# Mutations in a minibinder against FliL

The binder covers an exposed β-strand near the C-terminus of the bacterial flagellar protein FliL, along with the aromatic side chains and arginines around it. In the 64-residue starting design, the first strand pairs with this target strand, and the second strand and last helix add contacts nearby. All structures and outcomes here are computed, not measured.

Target sequence: MSNRLQRGKNSGFIRKAGTLFIAALFIAGSWLSWKYRDELRVPLAHFKKAWDNAYPKGQVRCSVASTVDGNHYLRMKLAIPCEDRKQRLQLSRNLPRFKNQFLMKMSEPEVREAVKNRDFETIRHHIIKILNNISKKPVKSVYFEGFLYD

Starting binder: MKITDVAKDFPGKDGKPITVAGYLDENGKVVPIPSKDFFPEAVKEFKEKFKDRTPEEVEKELFD

Structure prediction before any mutation:
Amino acid sequence: MSNRLQRGKNSGFIRKAGTLFIAALFIAGSWLSWKYRDELRVPLAHFKKAWDNAYPKGQVRCSVASTVDGNHYLRMKLAIPCEDRKQRLQLSRNLPRFKNQFLMKMSEPEVREAVKNRDFETIRHHIIKILNNISKKPVKSVYFEGFLYD
Amino acid sequence: MKITDVAKDFPGKDGKPITVAGYLDENGKVVPIPSKDFFPEAVKEFKEKFKDRTPEEVEKELFD
């Protein structure tokens, strides 16, 4: 609790525990889709297809962690759907550039306020803008596989 | 007071992201953040999944 360095960077060894978490989310999503299928506008079949369509030709995953204003900690795990293998390789090779540019953006008031106000669409928009400076083909969406602001 | 904001995207119509969000207070209580676009029962499951968890435990669950 007292040290952010212990918190967010050494979790690779416990990847097996992530399977339990993912299974729980899948079960919950399936039960909710079945129970509220007419009222939720996300039918069960479309739920699975929408998830598969988010990663049609592969994806790039990226983790970003930063201290914000010296007192707050931000961590994100992103999934970036790619149109083809060339875009996937280009983004993978340039992830350090993306991370550096995003960390610089965190010093800007608009992005900090978006994080504080839980404005995930504004955060997503800025992430896509940065990725489009790196990628030759447009990046059309990005997904928060995890978001934590403390 | 320490308040930890957490979120995760789920696929929506046509693959558009639906963000399910909440926060953990320092006692580990989950308070969901309502949205017109997310499933009420997913909020309940999110809350129960992270009930009584420290921010460190939530981070591990989200990023592993």

Each mutant is made from the running best, initially the starting design, and compared with it. Target residues are marked as such; all others belong to the binder.

## D5V/I18W

D5, in the first strand, forms a salt bridge with target R118 and a backbone hydrogen bond with target Y149. I18, in the second, only grazes target V42. The pair is predicted to be harmless but brings no gain and is not kept. In a shifted pose, W18 finds no lasting contact, while V5 loses the salt bridge but retains the backbone bond, suggesting that the charge is dispensable.

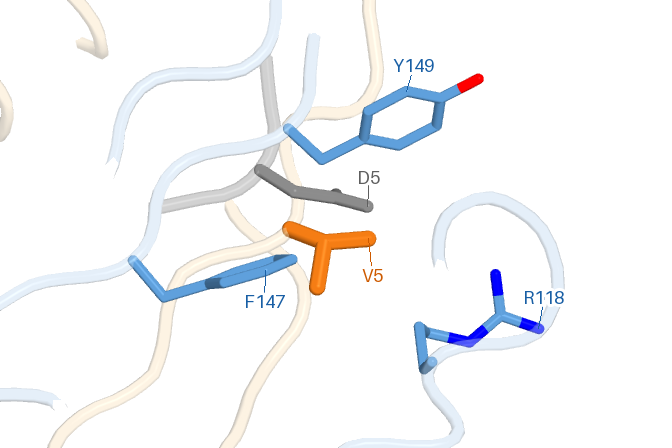
D5V beside target R118, F147 and Y149, with the old side chain gray, the new one orange and target residues blue. In every panel, a dashed line is a polar contact in that particular model; the text goes by what most predictions agree on, which may be fewer bonds.

## A7H/P17L

A7 pairs with the backbone of target F147 and lies against that residue and target F120. P17 rests on target R124 and Y143. The mutant is inferior by the score and has no reliable placement. Histidine may crowd the aromatic rings, or the second strand may need proline's rigidity.

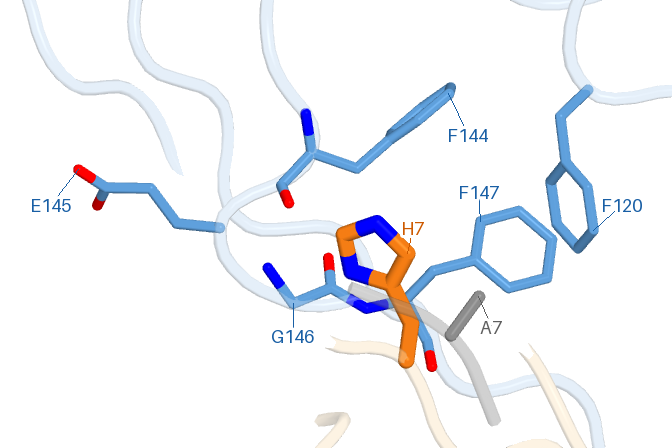
A7H laid onto the earlier pose, near target F120 and F147.

## K8E/E59F

K8 hydrogen-bonds to the backbone of target E145, while E59, in the last helix, forms a salt bridge with target R75 and touches target L148. Together the mutations are predicted to be harmful, and the binding mode becomes uncertain. Plausible causes are repulsion between E8 and target E145, and loss of the salt bridge.

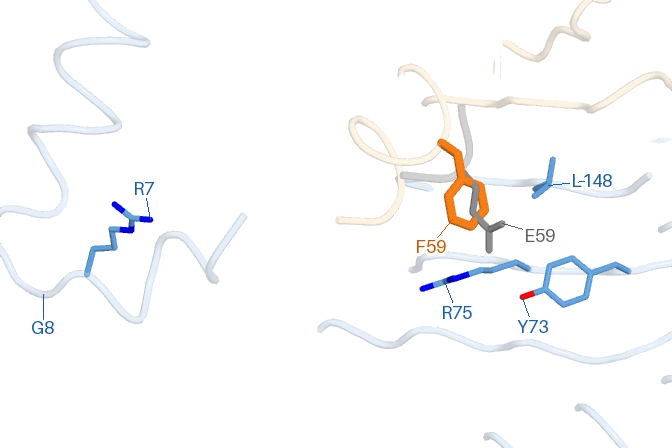
E59F with target Y73, R75 and L148.

## I3T/E45A

I3, just before the first strand, brushes target Y149 and D150; E45, in the first helix, has no stable target contact. This mutant is superior by the score and becomes the running best. The pose shifts: T3 hydrogen-bonds to target R118, F10 meets target F47, and P11 reaches target Y143. A hydroxyl may suit the arginine's surroundings, but neither mutation is tested alone.

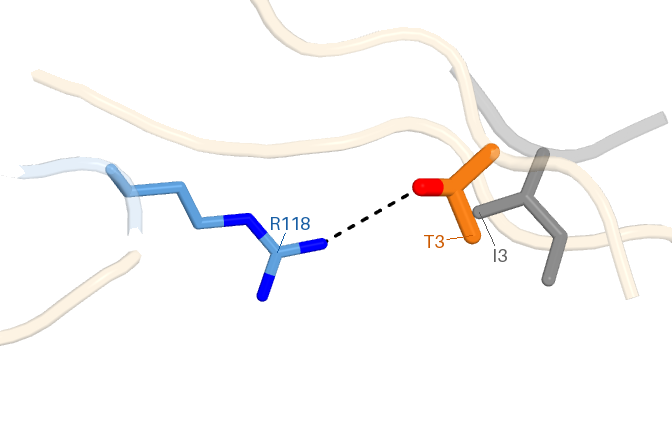
I3T beside target R118.

## G12D/K13P

G12 and K13 lie at the end of the first strand, neither holding on to the target. The combination is predicted to be very harmful, leaving no dependable pose. Direct contacts do not explain this; the turn toward the second strand may be distorted.

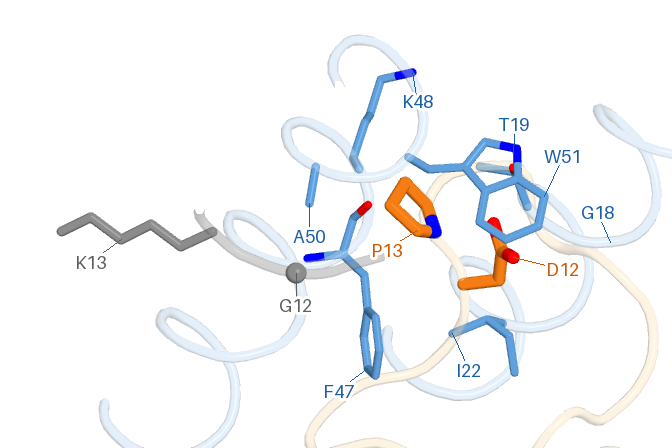
G12D and K13P laid onto the earlier pose, near target F47, K48 and W51.

## A21L/P55L

A21, in the second strand, sits against target F120, whereas P55, in the last helix, has no regular partner on FliL. By the score the mutant is inferior, and its position on the target is unresolved. Leucine may be too large beside the ring, or losing proline may alter the helix.

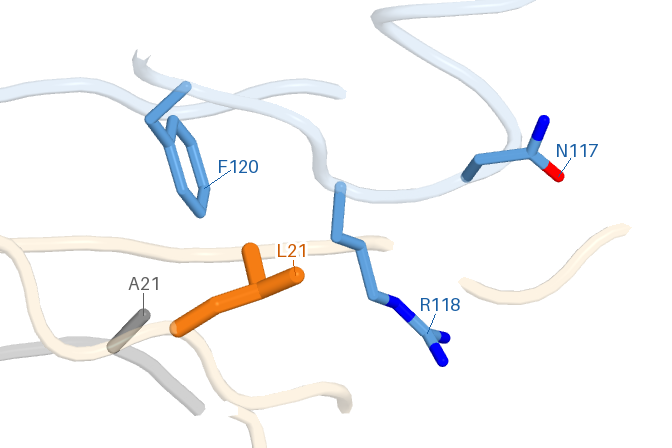
A21L laid onto the earlier pose, near target N117, R118 and F120.

## D5E/K49P

D5 bonds to target R118 and Y149 as before, and K49, in the first helix, makes no persistent contact. These mutations are predicted to be harmful. E5 preserves both bonds, but the binder shifts and P11 leaves target Y143. Proline lacks the amide hydrogen that a helix relies on, so K49P is a reasonable but unproven suspect.

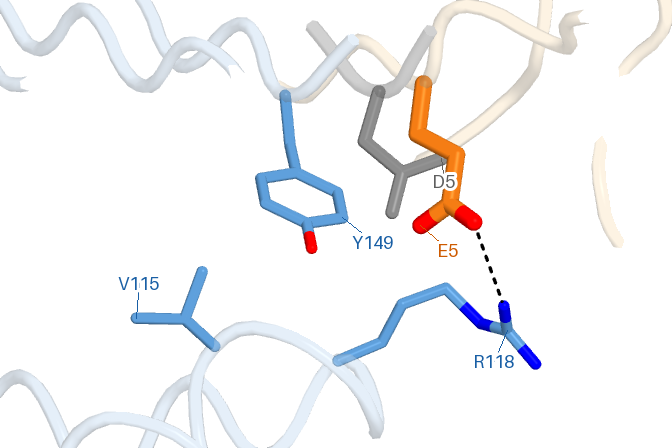
D5E with target V115, R118 and Y149.

## F38S/F39T/F63L

In a loop, F39 touches target L40 while F38 has no steady partner. F63, in the last helix, lies across target R75 to K77 and G146 to L148. The triple mutation is predicted to be helpful and is carried forward. Neither new loop residue engages FliL, and L63 retains only target R75, M76 and L148. In the shifted pose, P11 gains target F47 and L62 gains target L148, which may offset the lost contacts.

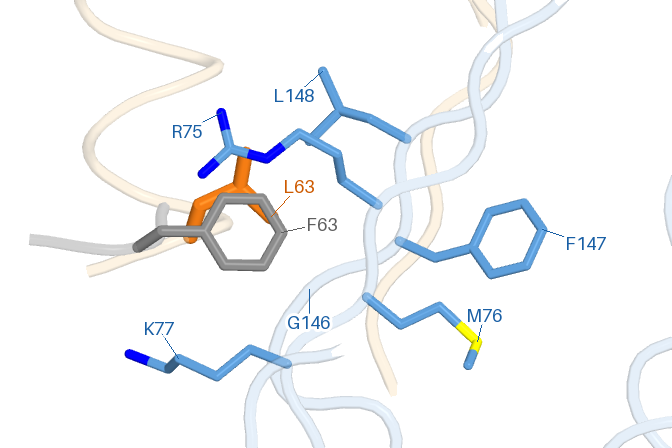
F63L among target R75, M76, K77 and L148.

## P11N/T19K

P11 nestles among target F47, W51 and Y143, while T19 touches target F120 and hydrogen-bonds to target R124. The mutant is far inferior by the score and cannot be placed with confidence. Asparagine probably fits the aromatic patch poorly, and lysine may repel the arginine.

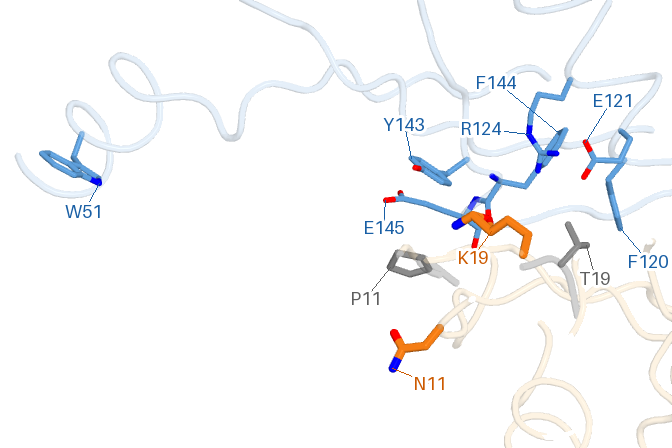
P11N and T19K with target W51, F120, R124 and Y143.

## D9F/T19Y

D9 forms a salt bridge with target R124, touches target Y143 and hydrogen-bonds to the backbone of target F144. T19 binds the same arginine. Replacing both is predicted to be very harmful, and no clear pose emerges. Two bulky rings would likely dismantle this compact polar network.

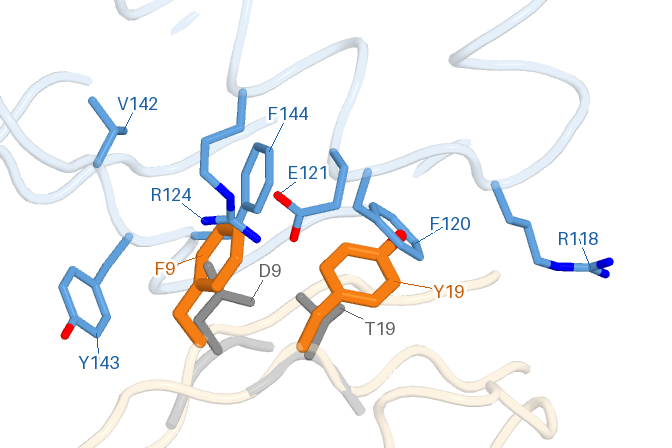
D9F and T19Y laid onto the earlier pose, near target F120, R124 and F144.

## D9A/D64Q

D9 links target R124 and F144, and the terminal D64 has a backbone hydrogen bond with target K77. The result is much inferior by the score, with uncertain docking. Alanine cannot form a salt bridge, so the likelier cause is the lost carboxylate at position 9, though D64Q may contribute.

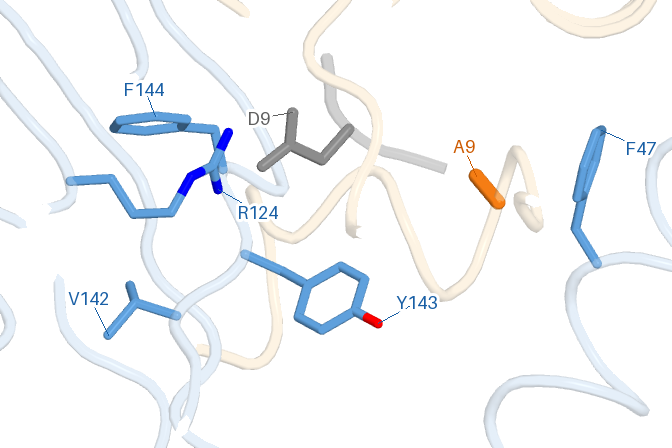
D9A laid onto the earlier pose, near target R124, Y143 and F144.

## T4Q/P11G/L62M

T4 contacts target L148 and D150, P11 fills the aromatic patch, and L62 lies against target G146 and L148. This set is predicted to be strongly harmful and yields no trustworthy pose. Glycine removes proline's ring and rigidity, which may matter, but the three effects cannot be separated.

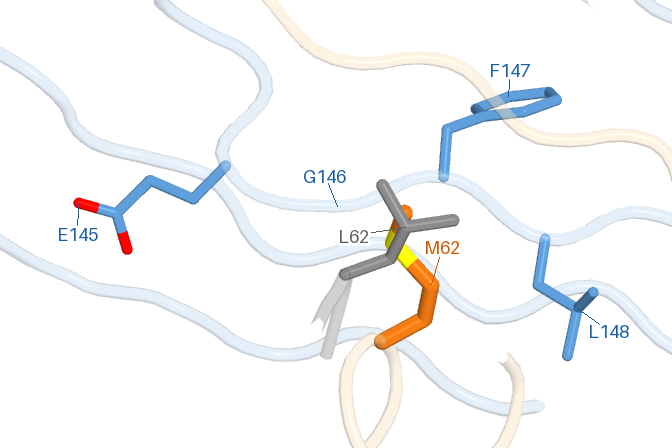
L62M beside target E145, G146, F147 and L148.

## T4I/D9E

T4 rests on target L148 and D150 at one end of the strand pairing, and D9 holds target R124 and F144 at the other. The score puts this mutant as far inferior, and its placement is unreliable. Glutamate retains the charge, so aspartate's shorter reach may be important, unless T4I is responsible.

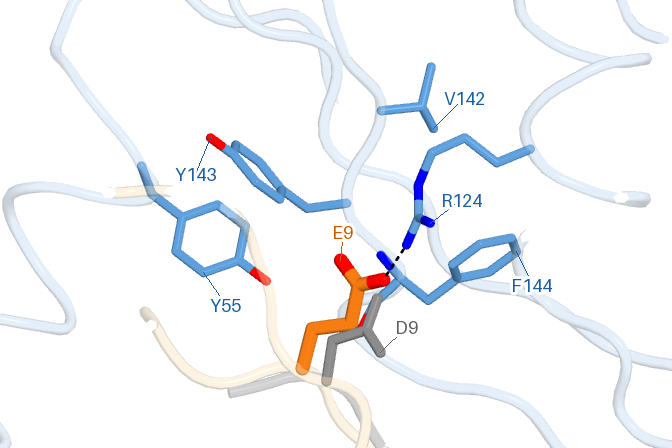
D9E with target R124, Y143 and F144.

## K8R/E59M

K8 bonds to the backbone of target E145, and E59 at this stage touches only target L148. The pair is predicted to be very harmful. Both contacts survive in a shifted pose, where V6 loses target L148 and K2 gains a salt bridge with target D150. These changes do not explain so large a drop.

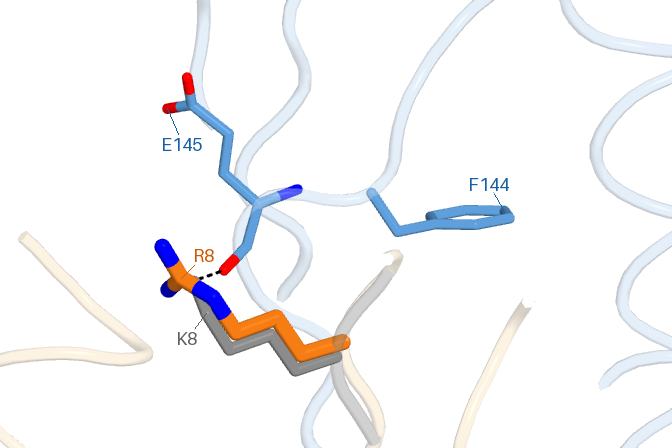
K8R beside target F144 and E145.

## K13P

K13, which has no lasting target contact, now changes alone. The mutation is predicted to be harmless, and the running best stays as it is. P13 likewise makes no stable contact. This points to G12D, alone or combined with proline, as the problem in G12D/K13P, although the background has since changed.

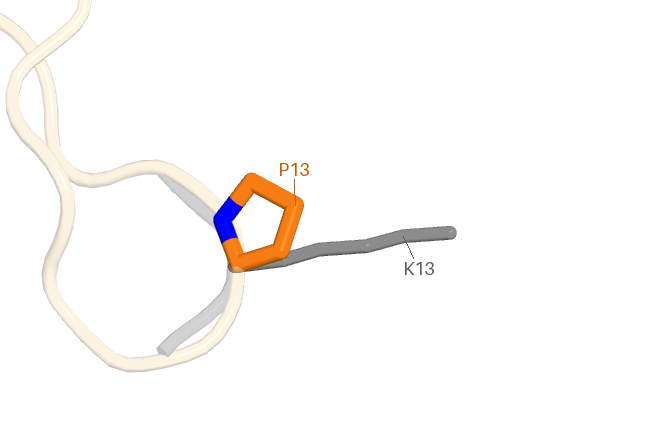
K13P, with no target residue close enough to be drawn.

## L63F

L63 touches target R75, M76 and L148. Restoring phenylalanine is predicted to be helpful and gives a new running best. F63 lies against target S63 and R75, where a flat ring may cover the arginine better. Elsewhere, Y23 bonds to target R118, and V58 meets target L148 as T4, V6 and E59 leave it. The earlier gain from F38S/F39T/F63L therefore probably comes from the loop mutations.

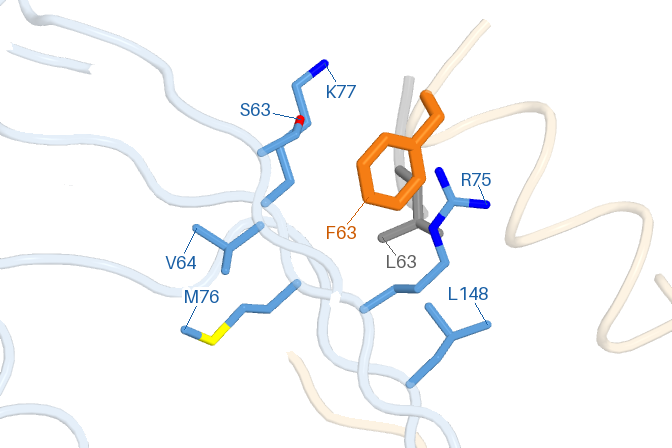
L63F among target S63, R75, M76, K77 and L148.

## A21S/D64Q

A21 sits against target F120, while D64 no longer has a steady contact. The mutant is superior by the score, and both mutations are kept. S21 stays on the ring, Q64 remains free of the target, T4 regains target L148 and P11 loses target A50. Compared with A21L/P55L, this is consistent with a size limit at position 21, but the contacts do not reveal which mutation helps.

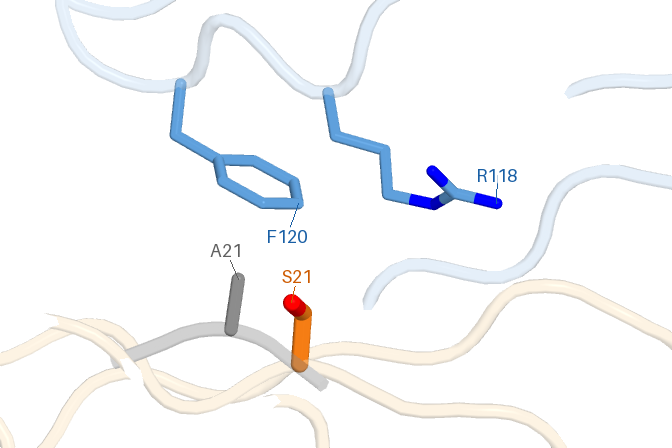
A21S beside target R118 and F120.

## The resulting design

The overall best carries I3T/A21S/F38S/F39T/E45A/D64Q. It is far superior to the start by the score, and its interface is predicted with confidence.

Final binder: MKTTDVAKDFPGKDGKPITVSGYLDENGKVVPIPSKDSTPEAVKAFKEKFKDRTPEEVEKELFQ

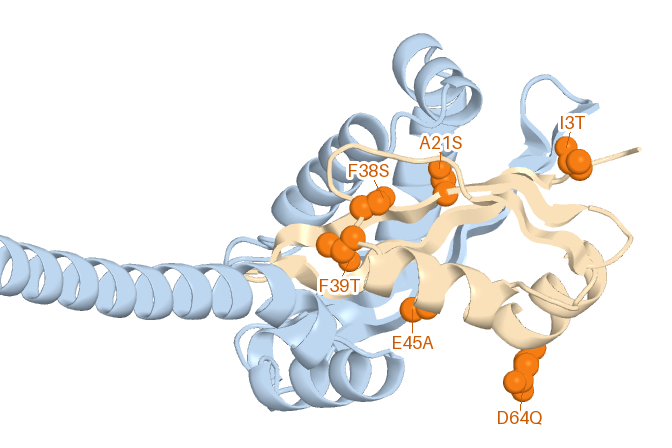
The final complex, with the target pale blue, the binder pale orange and side chains that differ from the start as orange spheres.

## What FliL wants from a binder

The predictions favor a strand whose positions 5, 7 and 9 pair with the backbone of target Y149, F147 and F144. Side-chain preferences are less certain, because most mutations come in groups. The most consistent is for aspartate at 9, with threonine at 19, to hold target R124. The aromatic surface appears to suit small residues at 7 and 21 against target F120, and prolines at 11 and 17 around target Y143.

In the last helix, the predictions favor phenylalanine over leucine at 63, against target R75, and retain E59, which pairs with that arginine in the final model. T4 and V58 cover target L148, and A45 meets target L44. Small polar residues are preferred to phenylalanines at loop positions 38 and 39.

The modelled results argue against replacing D9, even with glutamate, and against bulk at 7, 19 or 21. They also suggest keeping K8, P11 and G12, and avoiding proline within the first helix.